The target was a response regulatory domain-containing protein from Lachnospiraceae, possibly a single domain of it, and the binder was a 117-residue nanobody (VHH).

Target sequence: MNSDLSDSIAEKTVSCLLIDDRQDKNWLVEVLKLFLYEEKEIELGCLNNEIDAINLAFDLGFRLIEIKPSLTRLKGTTKMLDLRKIMSSKEDSLFPFFFINIDDGIIADQYCGELLIYKKEKFDLITDILKRNNVKFHY

Starting nanobody: EVQLVESGGGLVQPGRSLTLSCAASGFTVSNKFMGWYRQAPGKQRELVAAIFGGGINYADSVKGRFTISRDNAKNSIYLQMNSLRPEDTALYYCAAVVSTGVQRFYWGQGTQVTVSS

Co-folded model of the target and the binder:
Amino acid sequence: MNSDLSDSIAEKTVSCLLIDDRQDKNWLVEVLKLFLYEEKEIELGCLNNEIDAINLAFDLGFRLIEIKPSLTRLKGTTKMLDLRKIMSSKEDSLFPFFFINIDDGIIADQYCGELLIYKKEKFDLITDILKRNNVKFHY
Amino acid sequence: EVQLVESGGGLVQPGRSLTLSCAASGFTVSNKFMGWYRQAPGKQRELVAAIFGGGINYADSVKGRFTISRDNAKNSIYLQMNSLRPEDTALYYCAAVVSTGVQRFYWGQGTQVTVSS
């Protein structure tokens, strides 16, 4: 992760899971749903050259807040994160963004293959989801 | 109609300088995101420099050599490029984010910068 991203993420880490096998997307939908029932702020990070991803974020209602050297940051709320639109992209990526940060909940970081979990009480639920979906991970 | 018109590109030798200009019309540049992107043949488009709000950001590869500036009175932005290198060769685009209902990127047609001995 470049310095723009690491500064934002490192301040709030409670628990970190490193995802070793990222071929299947179903586990991520289940994990993110654990956090979407509450109204929370969401930050999306997009690589600056991935204009289609940035435009998708705009279409979802997210607004530009900052452009860093490698990264465009956008802000919105949990109601704007339409998982069906996000997971419809198909390639080696889990979602079109670089990261999804649900405030006081979880960061899913596609670049490093990490889940950074701030809601400690959801940690066991998340690891159970990963195990049930045969996702290899480590601490 | 939102328009961005770049100028100032050309062929220069390594180590020399160029200034790119971008004139905007159809919106005011004040407080808007404005930026310079570049695309070399066979490569992805990349951010070079940007102004948004009170902040200025540069790609690591140009930091210390390039300077972005905004002139609200002329409704324009500029890119001063010093100590140019062959790897700076690219088509340079001016970009803005403007809301006409939703936010969208708007792009100029680009100005070519070629750094070659």
């Amino acid at each position: 992760m470049n310095s723009d991203l690491s500064d934002s993420i490192a301040e709030k880490t409670v628990s970190c899971l490193l995802i070793d096998d990222r071929q299947d997307k179903n586990w991520l939908v289940e994990v993110l749903k654990l956090f979407l029932y509450e109204e929370k702020e969401i930050e999306l990070g997009c690589l600056n050259n991935e204009i289609d991803a940035i435009n998708l974020a705009f279409d979802l209602g997210f607004r530009l807040i900052e452009i860093k050297p490698s990264l465009t940051r956008l802000k919105g709320t949990t109601k704007m994160l339409d998982l069906r639109k996000i997971m419809s992209s198909k390639e080696d990526s889990l979602f079109p963004f670089f990261f999804i940060n649900i405030d006081d909940g979880i960061i899913a970081d596609q670049y490093c293959g990490e889940l950074l979990i701030y809601k400690k009480e959801k940690f066991d639920l998340i690891t159970d989801i990963l195990k049930r979906n045969n996702v290899k991970f480590h601490y | 109609e939102v328009q961005l018109v770049e100028s100032g590109g050309g062929l220069v030798q390594p180590g020399r300088s160029l200034t790119l200009s971008c004139a905007a019309s159809g919106f005011t540049v004040s407080n808007k995101f404005m930026g310079w992107y570049r695309q070399a043949p066979g490569k992805q488009r990349e951010l070079v420099a940007a102004i948004f709000g009170g902040g200025i950001n540069y790609a690591d590869s140009v930091k210390g050599r390039f300077t972005i500036s905004r002139d609200n009175a002329k409704n324009s932005i500029y890119l001063q490029m010093n100590s140019l290198r062959p790897e700076d060769t690219a088509l340079y685009y001016c970009a803005a984010v403007v809301s006409t209902g939703v936010q969208r990127f708007y792009w100029g047609q680009g100005t070519q910068v070629t750094v070659s001995s």

The site ran from target Asn48 to Pro69, taking in a helical face with Ile51, Asn55, Phe58 and Asp59 and a strand from Arg63 to Lys68. Numbering is sequential along each chain and follows no antibody scheme. All structures were computed, and every outcome came from comparing predictions, not measurements. Each design was made from the best so far, the incumbent, beginning with a nanobody that could not be placed reliably on the target.

Versus the starting nanobody, G53D+V102R was predicted to bind worse. The mutations added a negative charge to CDR2 and a positive one to CDR3. Neither molecule had a dependable pose, so contacts could not explain the loss.

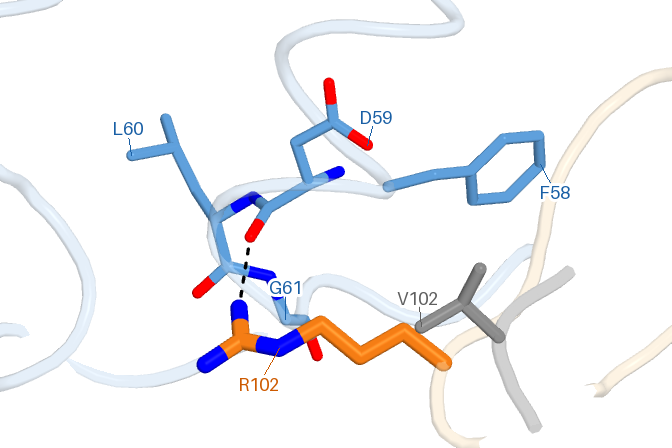
V102R near target Phe58, Asp59 and Gly61, with the old side chain gray, the new one orange and target residues blue. These views use one predicted model apiece and draw its polar contacts as dashes; the text follows the consensus of the predictions, so the two can differ.

Following Q103E+F105M, the target was expected to be bound about as well as before. An acid replaced an amide in CDR3, and a flexible side chain replaced a ring. The placement remained uncertain, and the starting nanobody was retained.

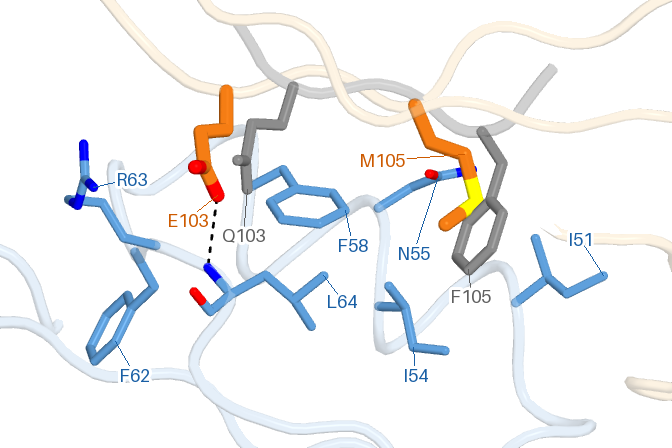
Q103E+F105M near target Ile51, Phe58, Arg63 and Leu64.

The G55T+Q103E mutant was predicted to bind more avidly than the incumbent and replaced it. A defined pose emerged, in which binder Glu103 lay against target Phe58 and Arg63 and hydrogen-bonded to the Leu64 backbone. A carboxylate plausibly suited this spot beside an arginine. Thr55 in CDR2 made no consistent contact, yet Q103E had brought no gain alongside F105M, so neither mutation could be credited alone.

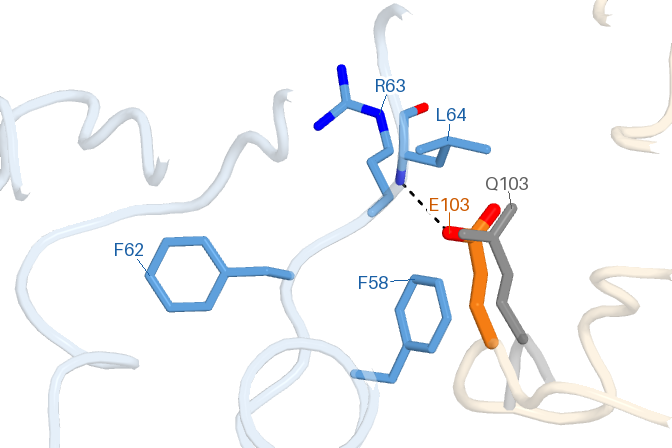
Q103E with target Phe58, Arg63 and Leu64.

Versus the new incumbent, V102R+F105L bound better in the prediction, and both mutations were carried forward. Binder Val102 had grazed target Phe58, whereas Arg102 hydrogen-bonded to the Asp59 backbone and rested on Gly61. Binder Phe105 had packed against target Ile51, Ile54 and Phe58, while Leu105 only brushed Ile51, Asn55 and Phe58. Framework Arg45 now met target Ile51, and the backbone of framework Leu47 hydrogen-bonded to target Asn49, suggesting that the smaller side chain let the framework approach.

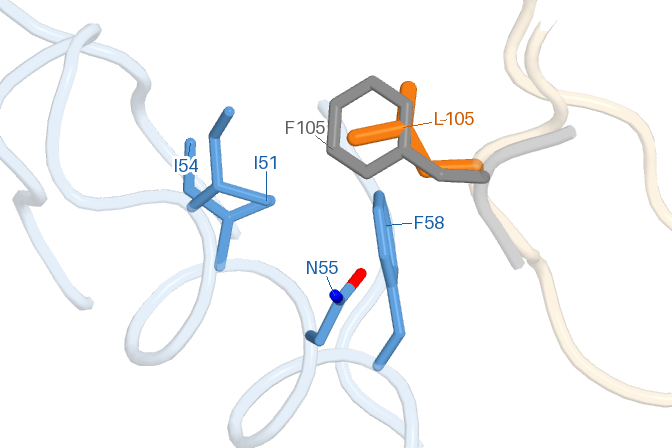
F105L with target Ile51, Ile54, Asn55 and Phe58.

Following F33Y in CDR1, predicted binding improved, and this design became the incumbent. Both rings lay against target Leu64 and Ile67, so the added hydroxyl had no evident partner. The gains were in CDR2, where Phe52 and Thr55 reached target Ile67 and Asn57 hydrogen-bonded to the Lys68 backbone. Tyrosine may have helped seat that loop along the strand.

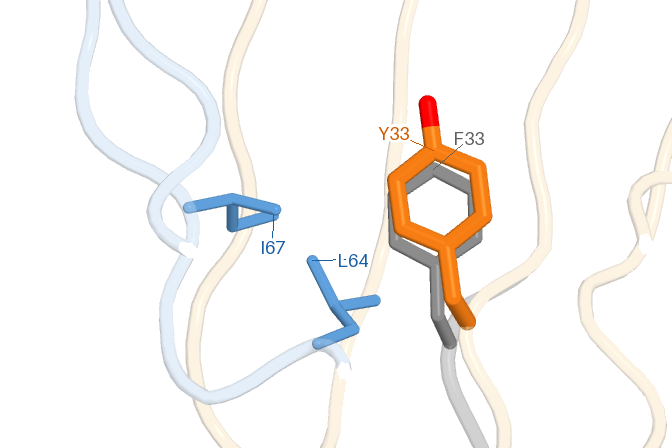
F33Y with target Leu64 and Ile67.

The R102V+E103Q mutant was expected to bind far less avidly than the incumbent. Restoring these starting residues removed the side chains that had hydrogen-bonded to the target backbone at Asp59 and Leu64, and no reliable pose remained. The charged pair probably anchored CDR3, although their separate shares were unresolved.

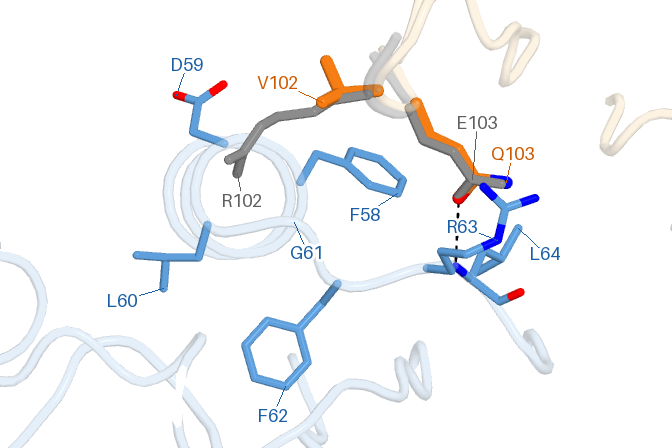
R102V+E103Q near target Phe58, Asp59, Arg63 and Leu64.

Versus the incumbent, F52L was predicted to bind far worse. Phe52 in CDR2 had spanned target Leu64, Ile65, Glu66 and Ile67, and with leucine the nanobody lost its defined placement. Hydrophobicity alone appeared insufficient, perhaps because covering the strand required a broad, flat ring.

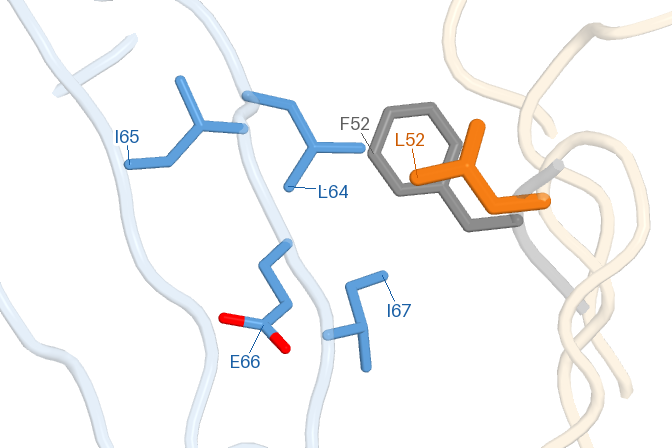
F52L near target Leu64 through Ile67.

Following Y33F+R102P, the target was expected to be bound far more weakly. Binder Phe33 kept the contacts with target Leu64 and Ile67, but Pro102, which cannot donate a hydrogen bond, lost the link to Asp59 and only skimmed Phe58. Binder Arg45, Leu47 and Phe52 lost their respective contacts with target Ile51, Asn49 and Ile67. A new hydrogen bond from binder Asn57 to the target Ile67 backbone and closer packing of Leu105 on target Phe58 evidently did not compensate.

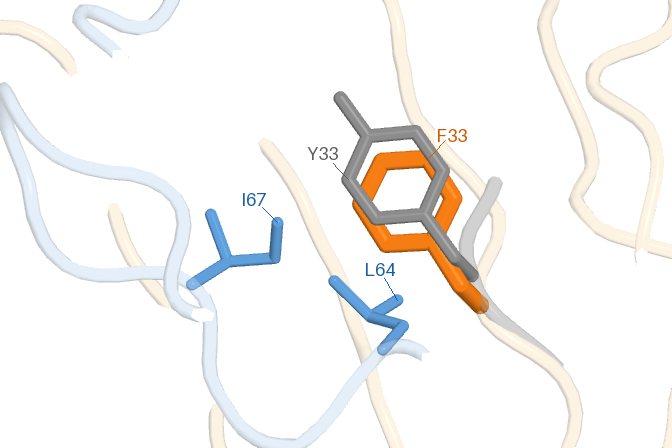
Y33F with target Leu64 and Ile67.

The L105F mutant was predicted to bind far less avidly than the incumbent. Where leucine had touched the helix lightly, phenylalanine pressed against target Ile51, Ile54 and Phe58. The pose shifted, separating binder Arg45 from target Ile51 and binder Thr55 from target Ile67, and breaking the hydrogen bond from binder Asn57 to target Lys68. This single reversion isolated the value of Leu105 and suggested that fuller local packing came at the expense of the wider interface.

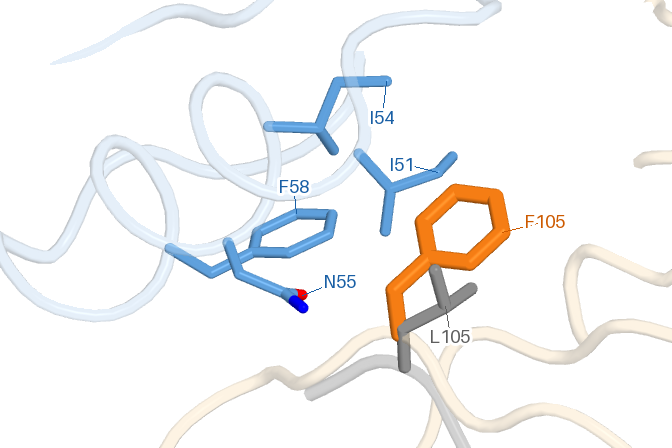
L105F with target Ile51, Ile54, Asn55 and Phe58.

Versus the incumbent, N57Q in CDR2 had far worse computed binding. Glutamine still lay against target Ile67 and Lys68 and also reached Pro69, but the hydrogen bond to the Lys68 backbone disappeared, as did the packing of binder Arg102 on target Asp59. The extra methylene probably carried the amide out of bonding position.

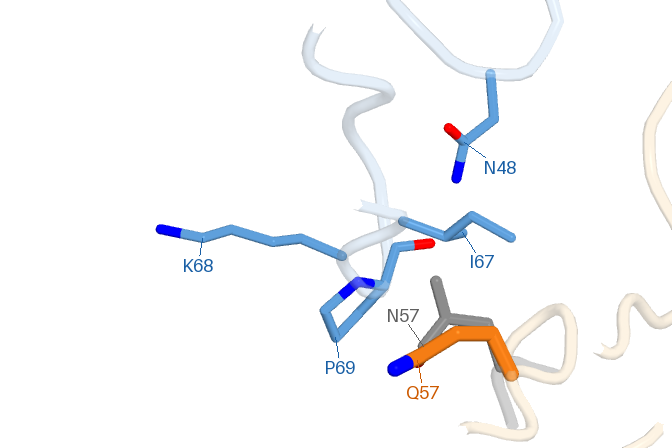
N57Q with target Ile67, Lys68 and Pro69.

Following N57Y+E103V, predicted binding fell far below that of the incumbent. Binder Asn57 and Glu103 had hydrogen-bonded near opposite ends of the target strand, at Lys68 and Leu64, and the mutant had no dependable pose. A bulky ring and a short nonpolar side chain presumably could not reproduce those bonds.

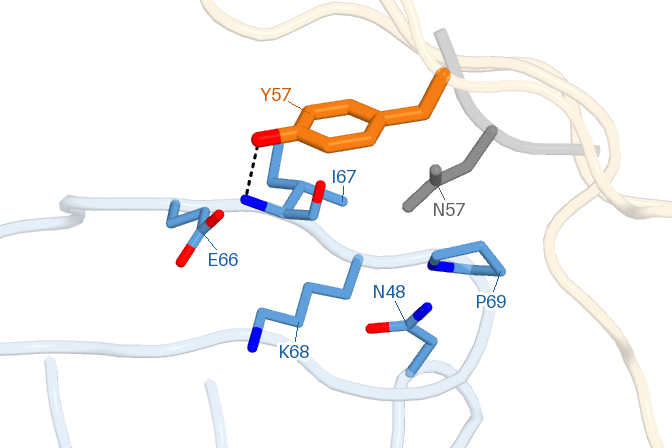
N57Y near target Ile67, Lys68 and Pro69.

The F52Y+R102S mutant was expected to bind far less avidly than the incumbent and could not be placed with confidence. It added a hydroxyl to the ring covering the target strand and removed the arginine that had reached target Asp59. Crowding at the strand, loss of that reach, or both could have been responsible.

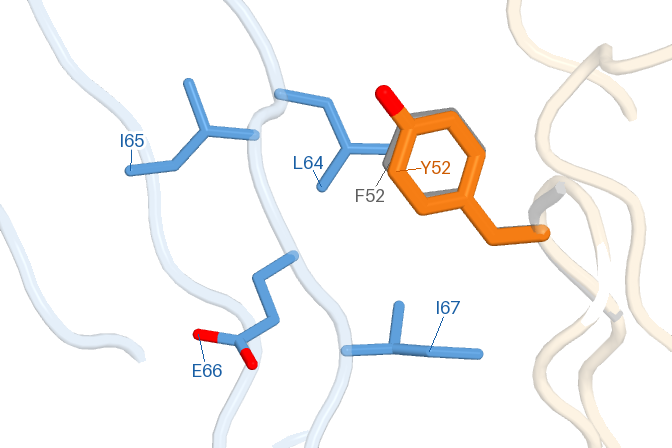
F52Y laid onto the earlier design's pose, with target Leu64 through Ile67.

Versus the incumbent, A50G+R102S was modelled as binding far worse. Glycine gave up the light contact between CDR2 Ala50 and target Ile67, while Ser102, apparently too short to bond to target Asp59, only grazed Phe58. Framework Gln44 gained a hydrogen bond to target Asn49, but binder Tyr37, Leu47 and Phe52 lost their respective contacts with target Ile51, Asn49 and Glu66. A pose survived with Ser102 here, hinting that Tyr52 had contributed to its loss in the preceding design.

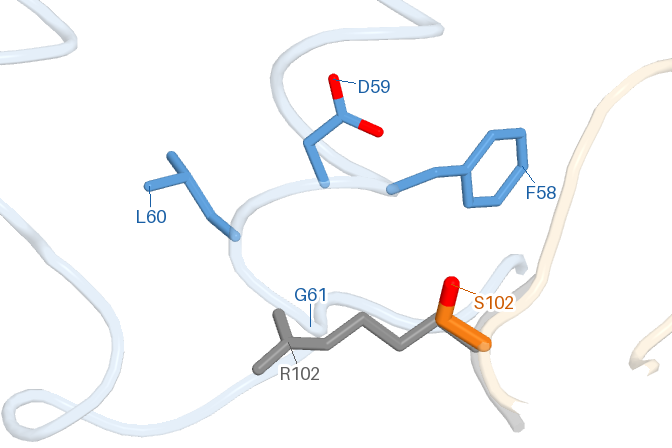
R102S with target Phe58, Asp59 and Gly61.

Following T55L+R102Y, the target was expected to be bound far less well than by the incumbent. Binder Thr55 had rested on target Ile67 and binder Arg102 had bonded to target Asp59, whereas the mutant had no trustworthy pose. Added bulk in CDR2 or a rigid ring in CDR3 may have fitted poorly, but the effects could not be separated.

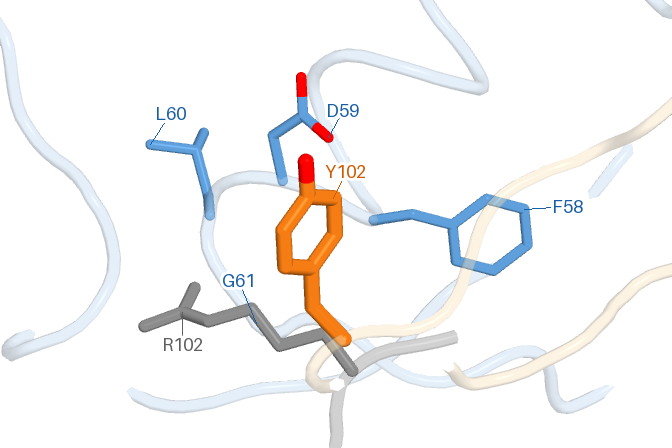
R102Y near target Phe58, Asp59 and Gly61.

The V97I+E103D mutant was predicted to bind far less avidly than the incumbent. Val97 and Glu103 in CDR3 had both contacted target Phe58, and these conservative changes left the placement unresolved. Isoleucine may have crowded the ring, or aspartate may have fallen short of the target Leu64 backbone despite keeping the charge.

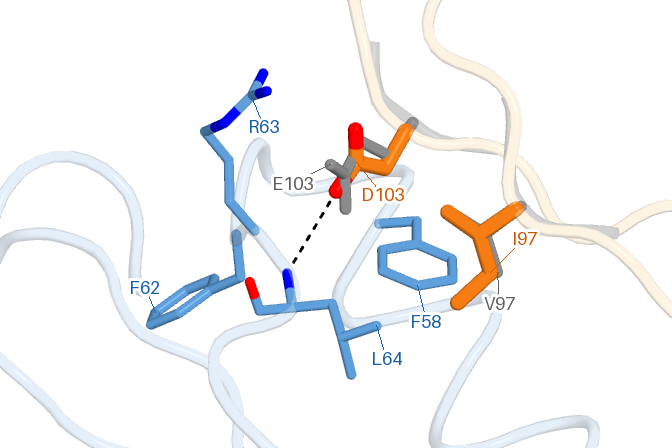
V97I+E103D near target Phe58, Arg63 and Leu64.

The best design overall was F33Y+G55T+V102R+Q103E+F105L. It was predicted to bind far better than the starting nanobody, with moderate confidence in its modelled interface.

Final nanobody: EVQLVESGGGLVQPGRSLTLSCAASGFTVSNKYMGWYRQAPGKQRELVAAIFGGTINYADSVKGRFTISRDNAKNSIYLQMNSLRPEDTALYYCAAVVSTGRERLYWGQGTQVTVSS

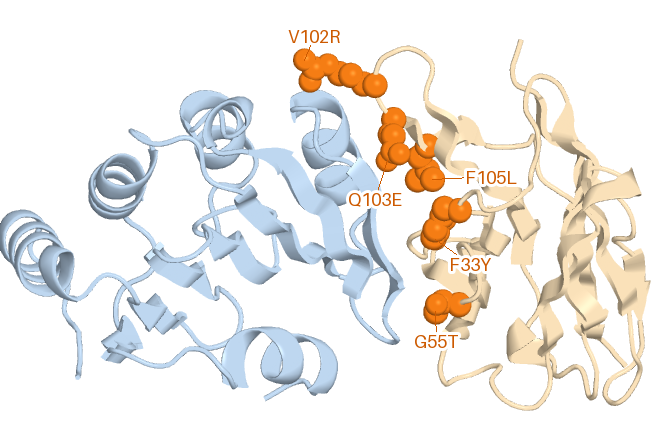
The final complex, with the target pale blue, the binder pale orange and side chains that differ from the start as orange spheres.

Taken together, the predictions favored a binder that covered both strand and helix and hydrogen-bonded to the target backbone. Along the strand, they favored aromatic Tyr33 and Phe52 over target Leu64 and Ile67, with the small Thr55 alongside. Three polar binder side chains supplied the backbone bonds: the short amide of Asn57 to target Lys68, the long donor Arg102 to target Asp59, and the carboxylate of Glu103 to target Leu64. On the helix, binder Val97 met target Phe58, and framework Tyr37, Arg45 and Trp107 gathered around target Ile51, with framework Leu47 at the adjacent loop. A lightly contacting Leu105 appeared to leave room for this arrangement.

The clearest substitutions to avoid, each predicted to be far worse on its own, were leucine at binder position 52, glutamine at 57 and phenylalanine at 105. Replacing Arg102 or Glu103 was also consistently disfavored, though examined only in double mutants. At this site, the predictions appeared to reward exact side-chain length and shape more than chemical similarity or extra local packing.